Scientist: The target is mannose-6-phosphate isomerase.

Target sequence: MKKINVKEKLEKFSDYWSPRIVGELNGQQVKLAKLKGEFIWHSHEEEDEMFWIVKGKLKIEFKDKIVEIKENEFFIVPRGVEHKPIAEDEVHVMLFEPASTKHTGNEKHRLTNNDQEHL

Starting minibinder sequence: QSPQAREVDRLVAIYQRLVALYRAGRYRAAERGVRRARRRARRGLRKVEALIAGDPGASPALAKDRQEASAAIQGHLYLFSKLMKEVRRKLR

Here is the predicted structure of the unmutated complex.
Amino acid sequence: MKKINVKEKLEKFSDYWSPRIVGELNGQQVKLAKLKGEFIWHSHEEEDEMFWIVKGKLKIEFKDKIVEIKENEFFIVPRGVEHKPIAEDEVHVMLFEPASTKHTGNEKHRLTNNDQEHL
Amino acid sequence: QSPQAREVDRLVAIYQRLVALYRAGRYRAAERGVRRARRRARRGLRKVEALIAGDPGASPALAKDRQEASAAIQGHLYLFSKLMKEVRRKLR
């Protein structure tokens, strides 16, 4: 097992809203993403999602409030809660959430940015 | 409104409908819908990427619109992937 340098991994991609898996533990995945602009209203029905801000500032709009998360802060969006992430400037985030399916590596040659790449 | 921006709006509506199916317990219907939506989104992404590559002389406004649509479609592919994971957990 090797240590992961978050900054080095973030330097390997430039697209927005397209998380990369950089580690796995206990059925969970550690992901890195770059965000800029407003995303859409959405929720995740069966999983909580942690947003840890590596660099920059992220706002998350909820139906009744807006939460601002600064560098070295994290926020856990509970399952079923609709939210809209807003990155007024480029934000680097670490995400922690369950893996999509066990042994997803069994699905051949789907290593594109539309199938959450491993880095 | 550009064709690629209209496609993004359509993907938003599709996602909302698929989430509604999931919330109603219609898991097999949601799975079928997510599969179709992912294929549609991939097709839309390929179209936008082809436009970007094939039109280097596009105005700055048009180039920006295409880049934004590409990013939004990729975001939807991520959301469809997440929804599929949730649906498949229920179908296990």

All structures here are modeled, so every binding effect is a prediction rather than a measurement.

Does Gly75Trp, in the binder's helix 3, make it stick better to the target?

Colleague: No, predicted binding gets worse. Neither version settles into a reliable pose, so contacts cannot explain why the bulky ring fares worse. The starting design remains the current lead.

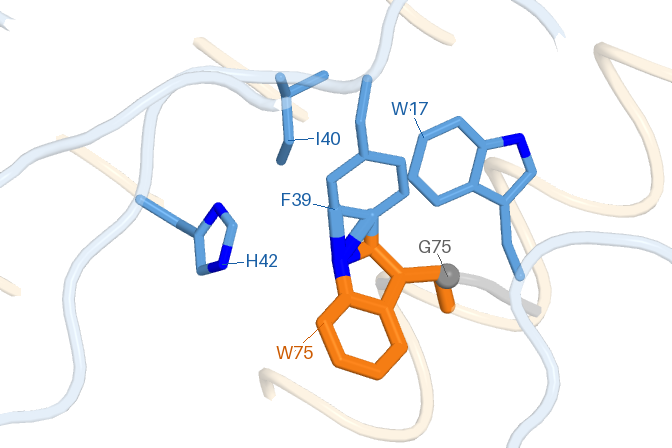
Gly75Trp, with the old residue in gray, the new one in orange, and target Trp17, Phe39, Ile40 and His42 in blue. Throughout, dashed lines are the polar contacts of just the one model drawn; only those that persist from model to model count as bonds in the text.

Scientist: What happens to binding with Gln74Asp, one position earlier?

Colleague: Predicted binding decreases. A neutral amide becomes a shorter, negatively charged side chain, but with both poses uncertain, the cause is unclear.

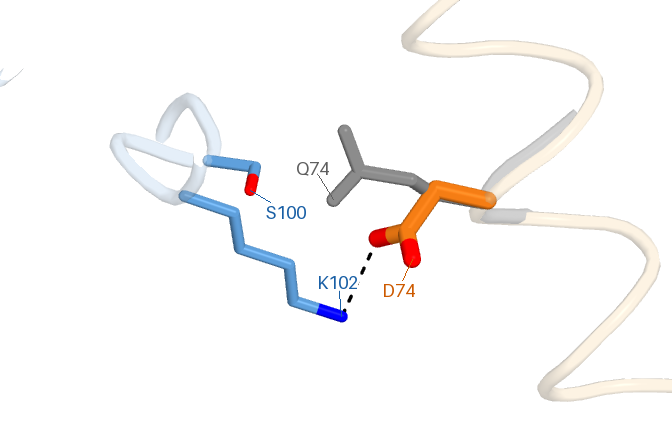
Gln74Asp with target Ser100 and Lys102, the old binder laid onto the new pose.

Scientist: Is Tyr78Ile, also in helix 3, good or bad news for binding?

Colleague: Bad news, in the prediction. Isoleucine gives up the aromatic ring and hydroxyl, though neither design is placed reliably enough to say what those groups touch.

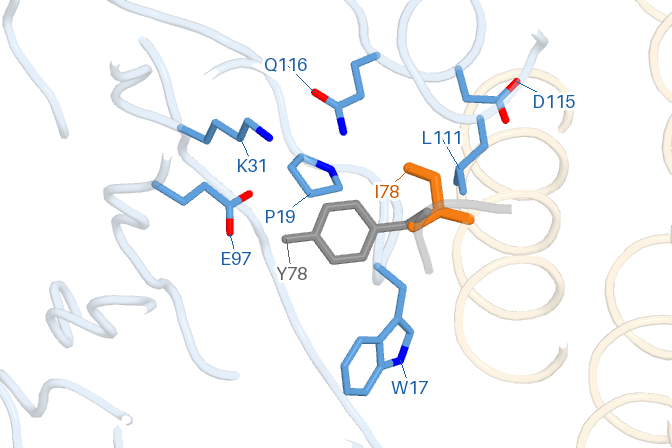
Tyr78Ile with target residues including Trp17, Pro19 and Glu97.

Scientist: Estimate whether Lys85Thr, further along that helix, improves, impairs or maintains binding.

Colleague: It likely maintains predicted binding. Removing this positive charge leaves the pose unresolved, and the starting design is still the current lead.

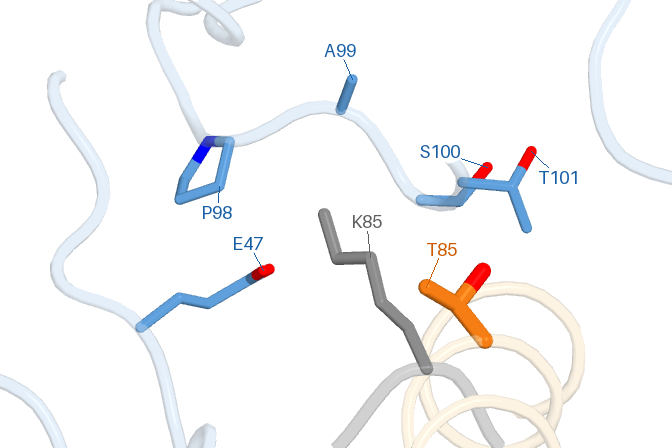
Lys85Thr with target residues including Glu47, Pro98 and Ser100.

Scientist: Do Ser81Arg in helix 3 and Arg92Gln in the terminal loop together make the binder stick better?

Colleague: Yes, they improve predicted binding, and a well-defined pose appears. Binder Arg81 grazes target Pro19, while Gln92 makes no lasting contact. Arginine's longer reach may help, but this trial cannot separate the substitutions. Both enter the current lead.

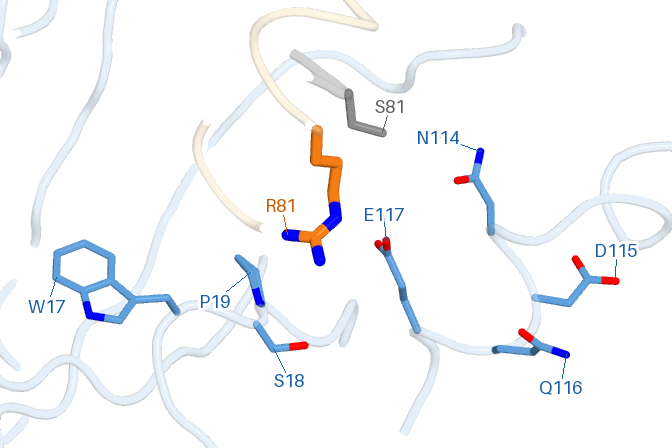
Ser81Arg with target residues including Pro19, Asp115 and Gln116.

Scientist: What happens if I introduce Gln74Val and Gly75Met in helix 3?

Colleague: Predicted binding decreases sharply, so neither is kept. In the current lead, Gln74 rests against target Tyr16 and hydrogen-bonds to its backbone, while Gly75 lightly touches target Trp17 and Phe39. The variant has no dependable pose. Valine's side chain cannot make that bond, and methionine may crowd the aromatic rings; either could be responsible.

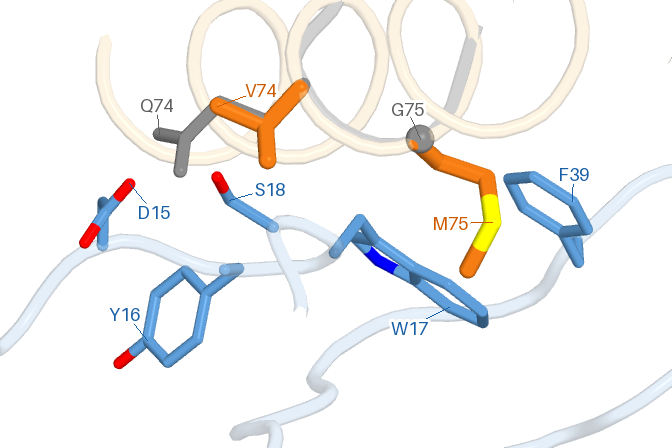
Gln74Val and Gly75Met laid onto the earlier pose, with target residues including Tyr16, Trp17 and Phe39.

Scientist: Is Gln16Tyr, in the binder's helix 1, good or bad news?

Colleague: Good news for predicted binding, and it joins the current lead. Glutamine has no stable partner on the target, whereas tyrosine hydrogen-bonds to the backbone of target Trp41. Its rigid ring plausibly holds the hydroxyl within reach of that backbone.

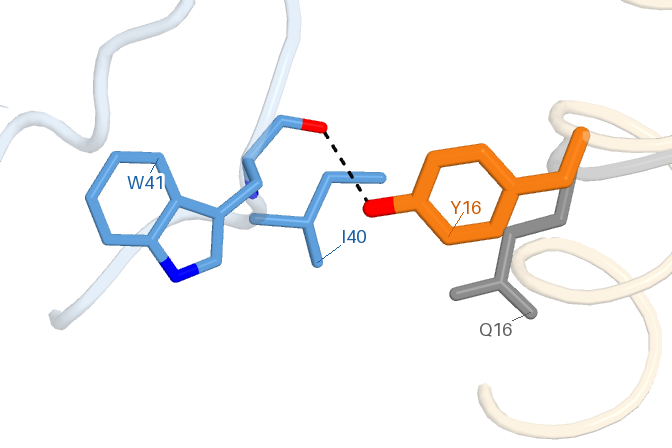
Gln16Tyr with target Ile40 and Trp41.

Scientist: What is your estimate for Tyr78Lys with Arg81His, both in helix 3?

Colleague: They are expected to impair binding severely, and the current lead stands. Binder Tyr78 lies against target Trp17 and Pro19 and hydrogen-bonds to Glu49, while binder Arg81 now meets target Asp115 and Gln116. With both replaced, the pose becomes uncertain. Losing tyrosine's flat packing surface may matter, but so may shortening the arginine.

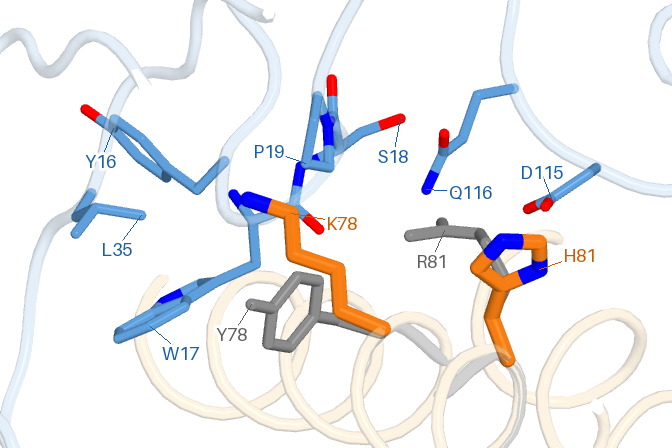
Tyr78Lys and Arg81His laid onto the earlier pose, with target residues including Trp17, Pro19, Asp115 and Gln116.

Scientist: Does Lys85Arg in helix 3 make the binder hold on better?

Colleague: No, predicted binding stays roughly where it was, so lysine remains. Both side chains contact target Glu47 and Ser100, form a salt bridge with Glu47, and sit near the like charge of target Lys31. Arginine trades a hydrogen bond to the backbone of target Pro98 for a salt bridge with Glu97, and binder Gln74 gains contact with target Asp15. The changes seem to balance.

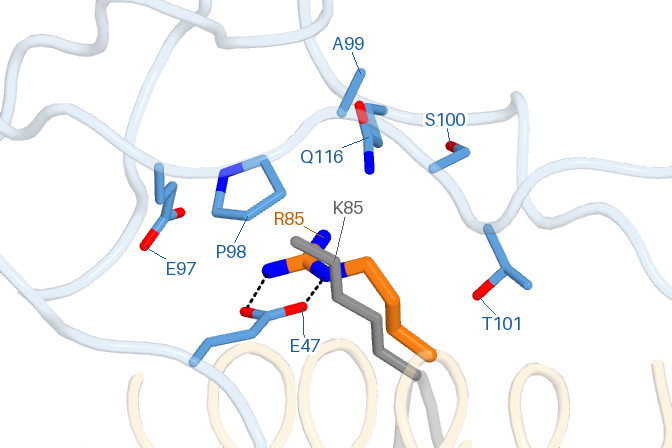
Lys85Arg with target residues including Glu47, Glu97, Pro98 and Ser100.

Scientist: What happens with Tyr16Arg in the binder's helix 1?

Colleague: Modeled binding decreases, so tyrosine stays. Arginine only brushes target Trp41, without the backbone hydrogen bond. Elsewhere, binder Glu86 loses its bond to the backbone of target Glu46. Since glutamine also falls short here, tyrosine's shape probably matters more than simply having a long polar side chain.

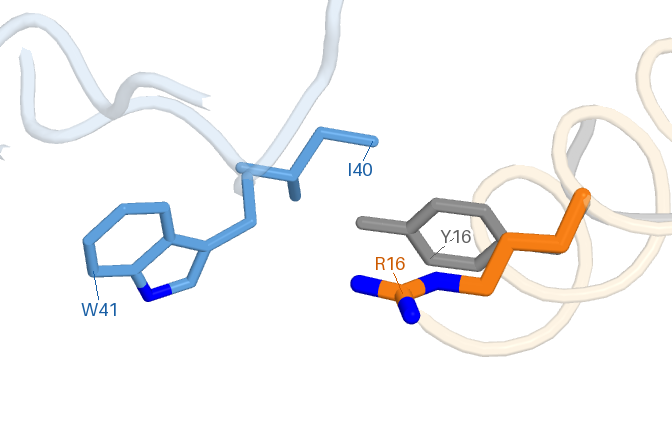
Tyr16Arg with target Ile40 and Trp41.

Scientist: Is Leu79Ile in helix 3 good or bad news?

Colleague: Neither, according to the prediction, and leucine is retained. Both isomers nestle against target Phe39, Ile40 and His42, suggesting that this largely nonpolar patch accepts either branching pattern. Binder Arg88 also picks up contact with target Leu111, without a clear benefit.

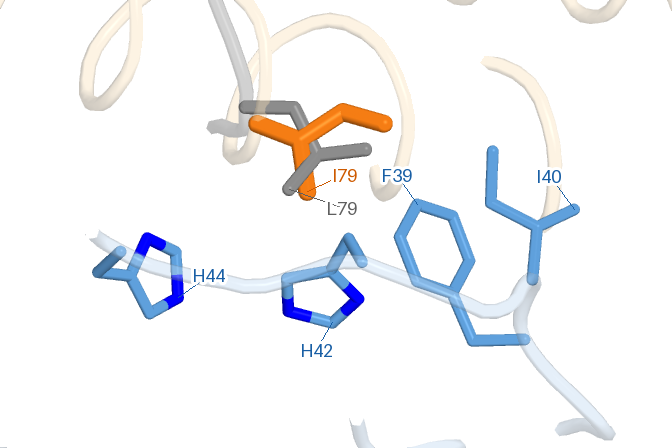
Leu79Ile with target Phe39, Ile40, His42 and His44.

Scientist: Would Gln67Glu, early in helix 3, improve, impair or maintain binding?

Colleague: It is predicted to improve binding and becomes part of the current lead. Neither residue holds a steady contact with the target in this trial, so contacts don't explain the gain. A longer-range effect of the added negative charge is one possibility.

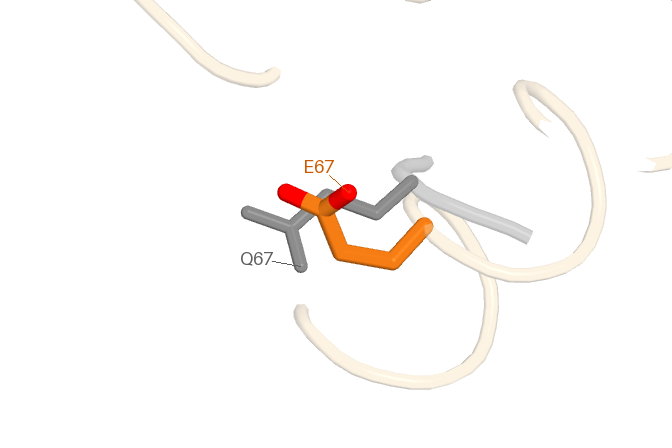
Gln67Glu, with no target residue close enough to be drawn.

Scientist: Does Tyr78Asp make the binder stick better?

Colleague: No, it makes predicted binding far worse and is dropped. Tyrosine's contacts with target Trp17, Pro19 and Glu49 give way to an unresolved pose. Aspartate has no ring for packing, and its negative charge would presumably be unwelcome near Glu49.

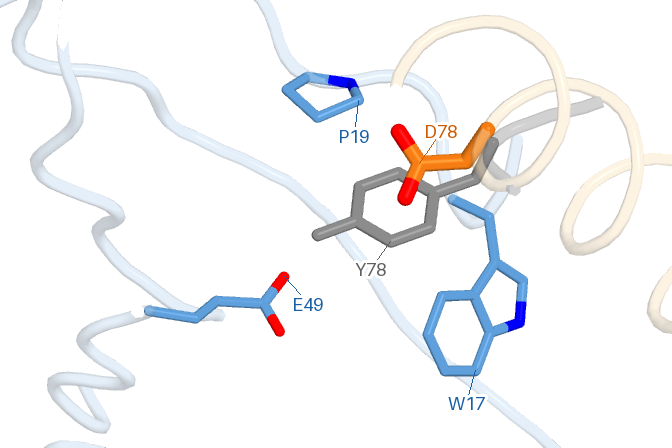
Tyr78Asp laid onto the earlier pose, with target Trp17, Pro19 and Glu49.

Scientist: Suppose I introduce Arg88Tyr, late in helix 3. What happens?

Colleague: Computed binding stays put, and arginine is kept. It has no persistent target contact in the current lead, while tyrosine lies against target Leu111 and Thr112 and hydrogen-bonds to the backbone of Arg110. Added contacts alone need not strengthen predicted binding.

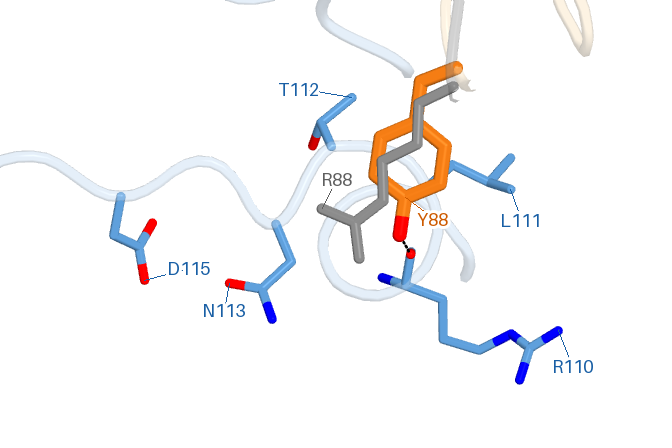
Arg88Tyr with target residues including Arg110, Leu111 and Thr112.

Scientist: Is Arg81Val good or bad news for the binder?

Colleague: Bad news for predicted binding, so Arg81 stays. Both residues touch target Gln116. Elsewhere, binder Arg38 gains contact with target Asp115, and binder Arg89 loses contact with target Glu47. Those shifts give no clear explanation, though arginine's length and charge may suit the neighborhood of acidic Asp115.

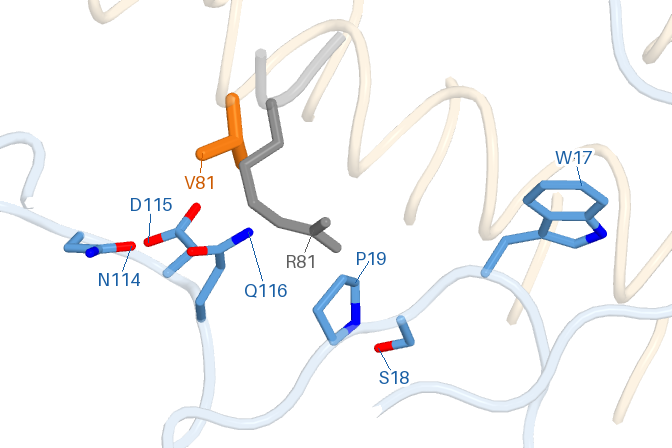
Arg81Val with target residues including Pro19, Asp115 and Gln116.

Scientist: Estimate the effect of Tyr78Ile again, now in the current lead.

Colleague: It is expected to impair binding greatly, and tyrosine stays. The variant cannot be placed reliably, whereas tyrosine engages target Trp17, Pro19 and Glu49. Hydrophobic character alone seems insufficient. Every replacement tried here is consistent with a need for the ring, the hydroxyl or both.

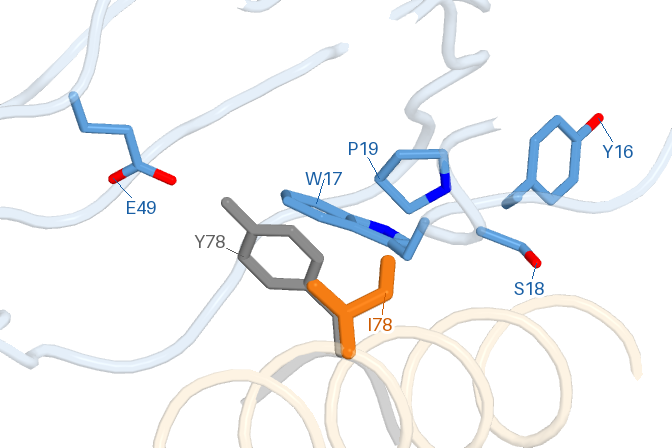
Tyr78Ile laid onto the earlier pose, with target residues including Trp17, Pro19 and Glu49.

Scientist: Does Ala71Ile in helix 3 make the binder stick better?

Colleague: Yes, it improves predicted binding by a large margin and enters the current lead. Alanine only skims target Tyr16, Trp17 and Lys36, while isoleucine packs against Tyr16 and Lys36. The larger hydrophobic side chain probably fills space beside the aromatic ring and lysine's hydrocarbon stem.

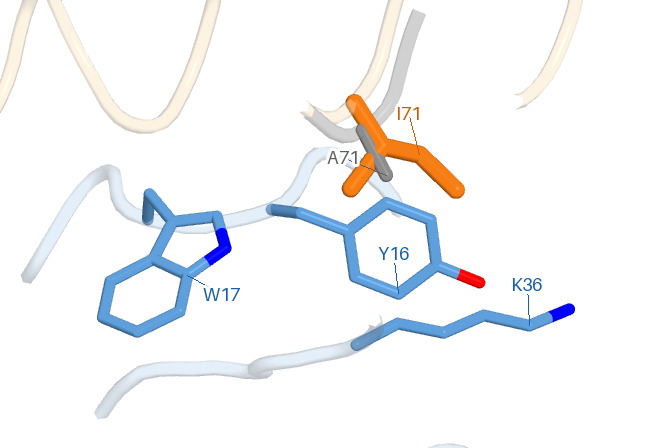
Ala71Ile with target Tyr16, Trp17 and Lys36.

Scientist: What happens with Val12Phe in helix 1 plus Glu86Leu in helix 3?

Colleague: Predicted binding decreases steeply, and neither is carried forward. Phenylalanine meets target Ile40 more fully than valine does. Leucine still touches target Glu45 and Glu46, but lacks glutamate's contact with His44 and its hydrogen bond to the Glu45 backbone.

Binder Tyr15 also loses contact with target His42, and binder Arg23 loses its hydrogen bond to target Ser43 and salt bridge with target Glu82. Added bulk may shift helix 1, or losing glutamate may loosen the polar network; the trial doesn't distinguish these.

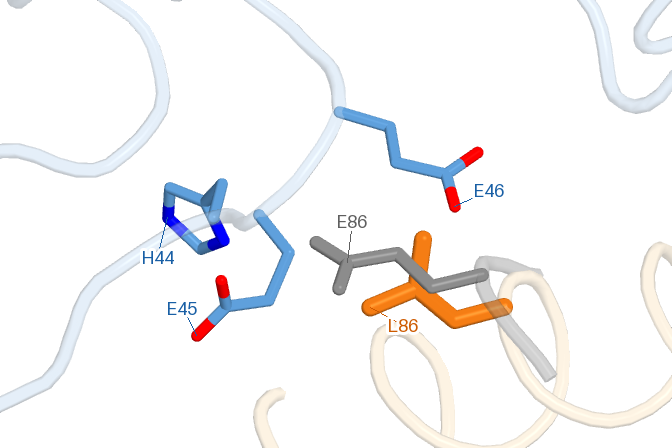
Glu86Leu with target His44, Glu45 and Glu46.

Scientist: Is Lys82Tyr, in the binder's helix 3, good or bad news?

Colleague: Bad news in the model, so the current lead is unchanged. Lysine lies against target His44 and forms salt bridges with Glu47, Glu49 and Glu97. Tyrosine keeps the His44 contact and both touches and hydrogen-bonds to Glu97, while binder Glu86 gains a bond to the backbone of target Glu46. These apparently cannot replace a positive charge within an acidic cluster.

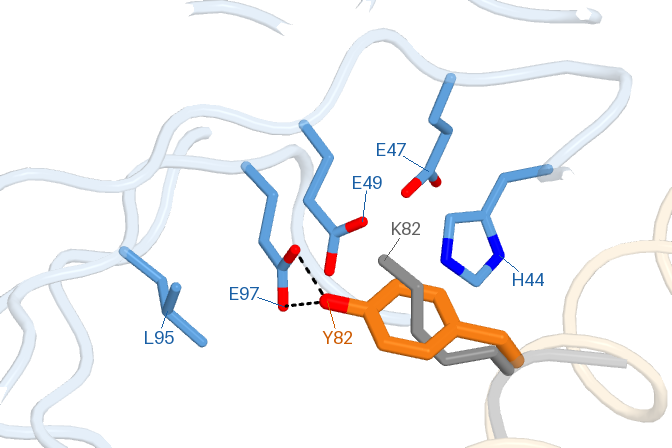
Lys82Tyr with target residues including His44, Glu47, Glu49 and Glu97.

Scientist: Which design ranks best overall?

Colleague: The one carrying Gln16Tyr, Gln67Glu, Ala71Ile, Ser81Arg and Arg92Gln. Its predicted binding is far better than the starting design's, and its interface is modeled with confidence.

Final sequence: QSPQAREVDRLVAIYYRLVALYRAGRYRAAERGVRRARRRARRGLRKVEALIAGDPGASPALAKDREEASIAIQGHLYLFRKLMKEVRRKLQ

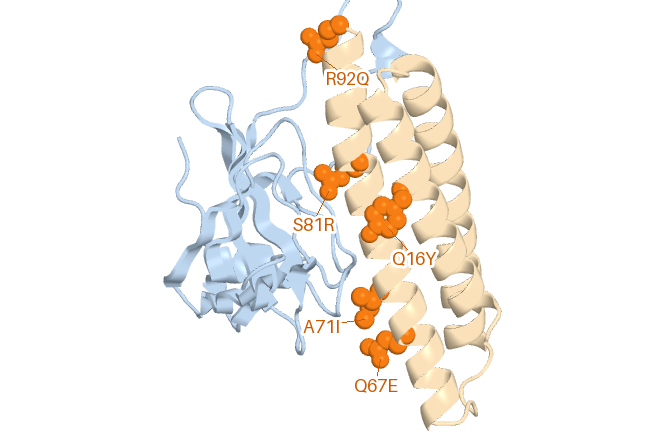
The final complex, with the target in pale blue, the binder in pale orange and side chains that differ from the start as orange spheres.

Scientist: What does this target want from a binder?

Colleague: The predictions favor an interface carried mainly by helix 3, with both nonpolar packing and complementary charge. For packing, they favor a substantial hydrophobic side chain at binder position 71 against target Tyr16 and Lys36, tyrosine at 78 spanning target Trp17, Pro19 and Glu49, and leucine or isoleucine at 79 against target Phe39, Ile40 and His42. From helix 1, tyrosine at 16 reaches the backbone of target Trp41.

For charge, they favor lysine at binder position 82 among the target's glutamates, arginine at 81, and glutamate at 67, which forms a salt bridge with target Lys36 in the final model. Binder Arg23, Arg38, Arg42 and Lys90 also pair with acidic target residues, though no trial tests them directly. Positions 85 and 88 tolerate the alternatives tried.

Above all, the predictions argue against replacing binder Tyr78. They also disfavor neutralizing Lys82, shortening Arg81, swapping out the backbone-bonding Gln74 or Tyr16, adding bulk at Gly75, and combining Val12Phe with Glu86Leu.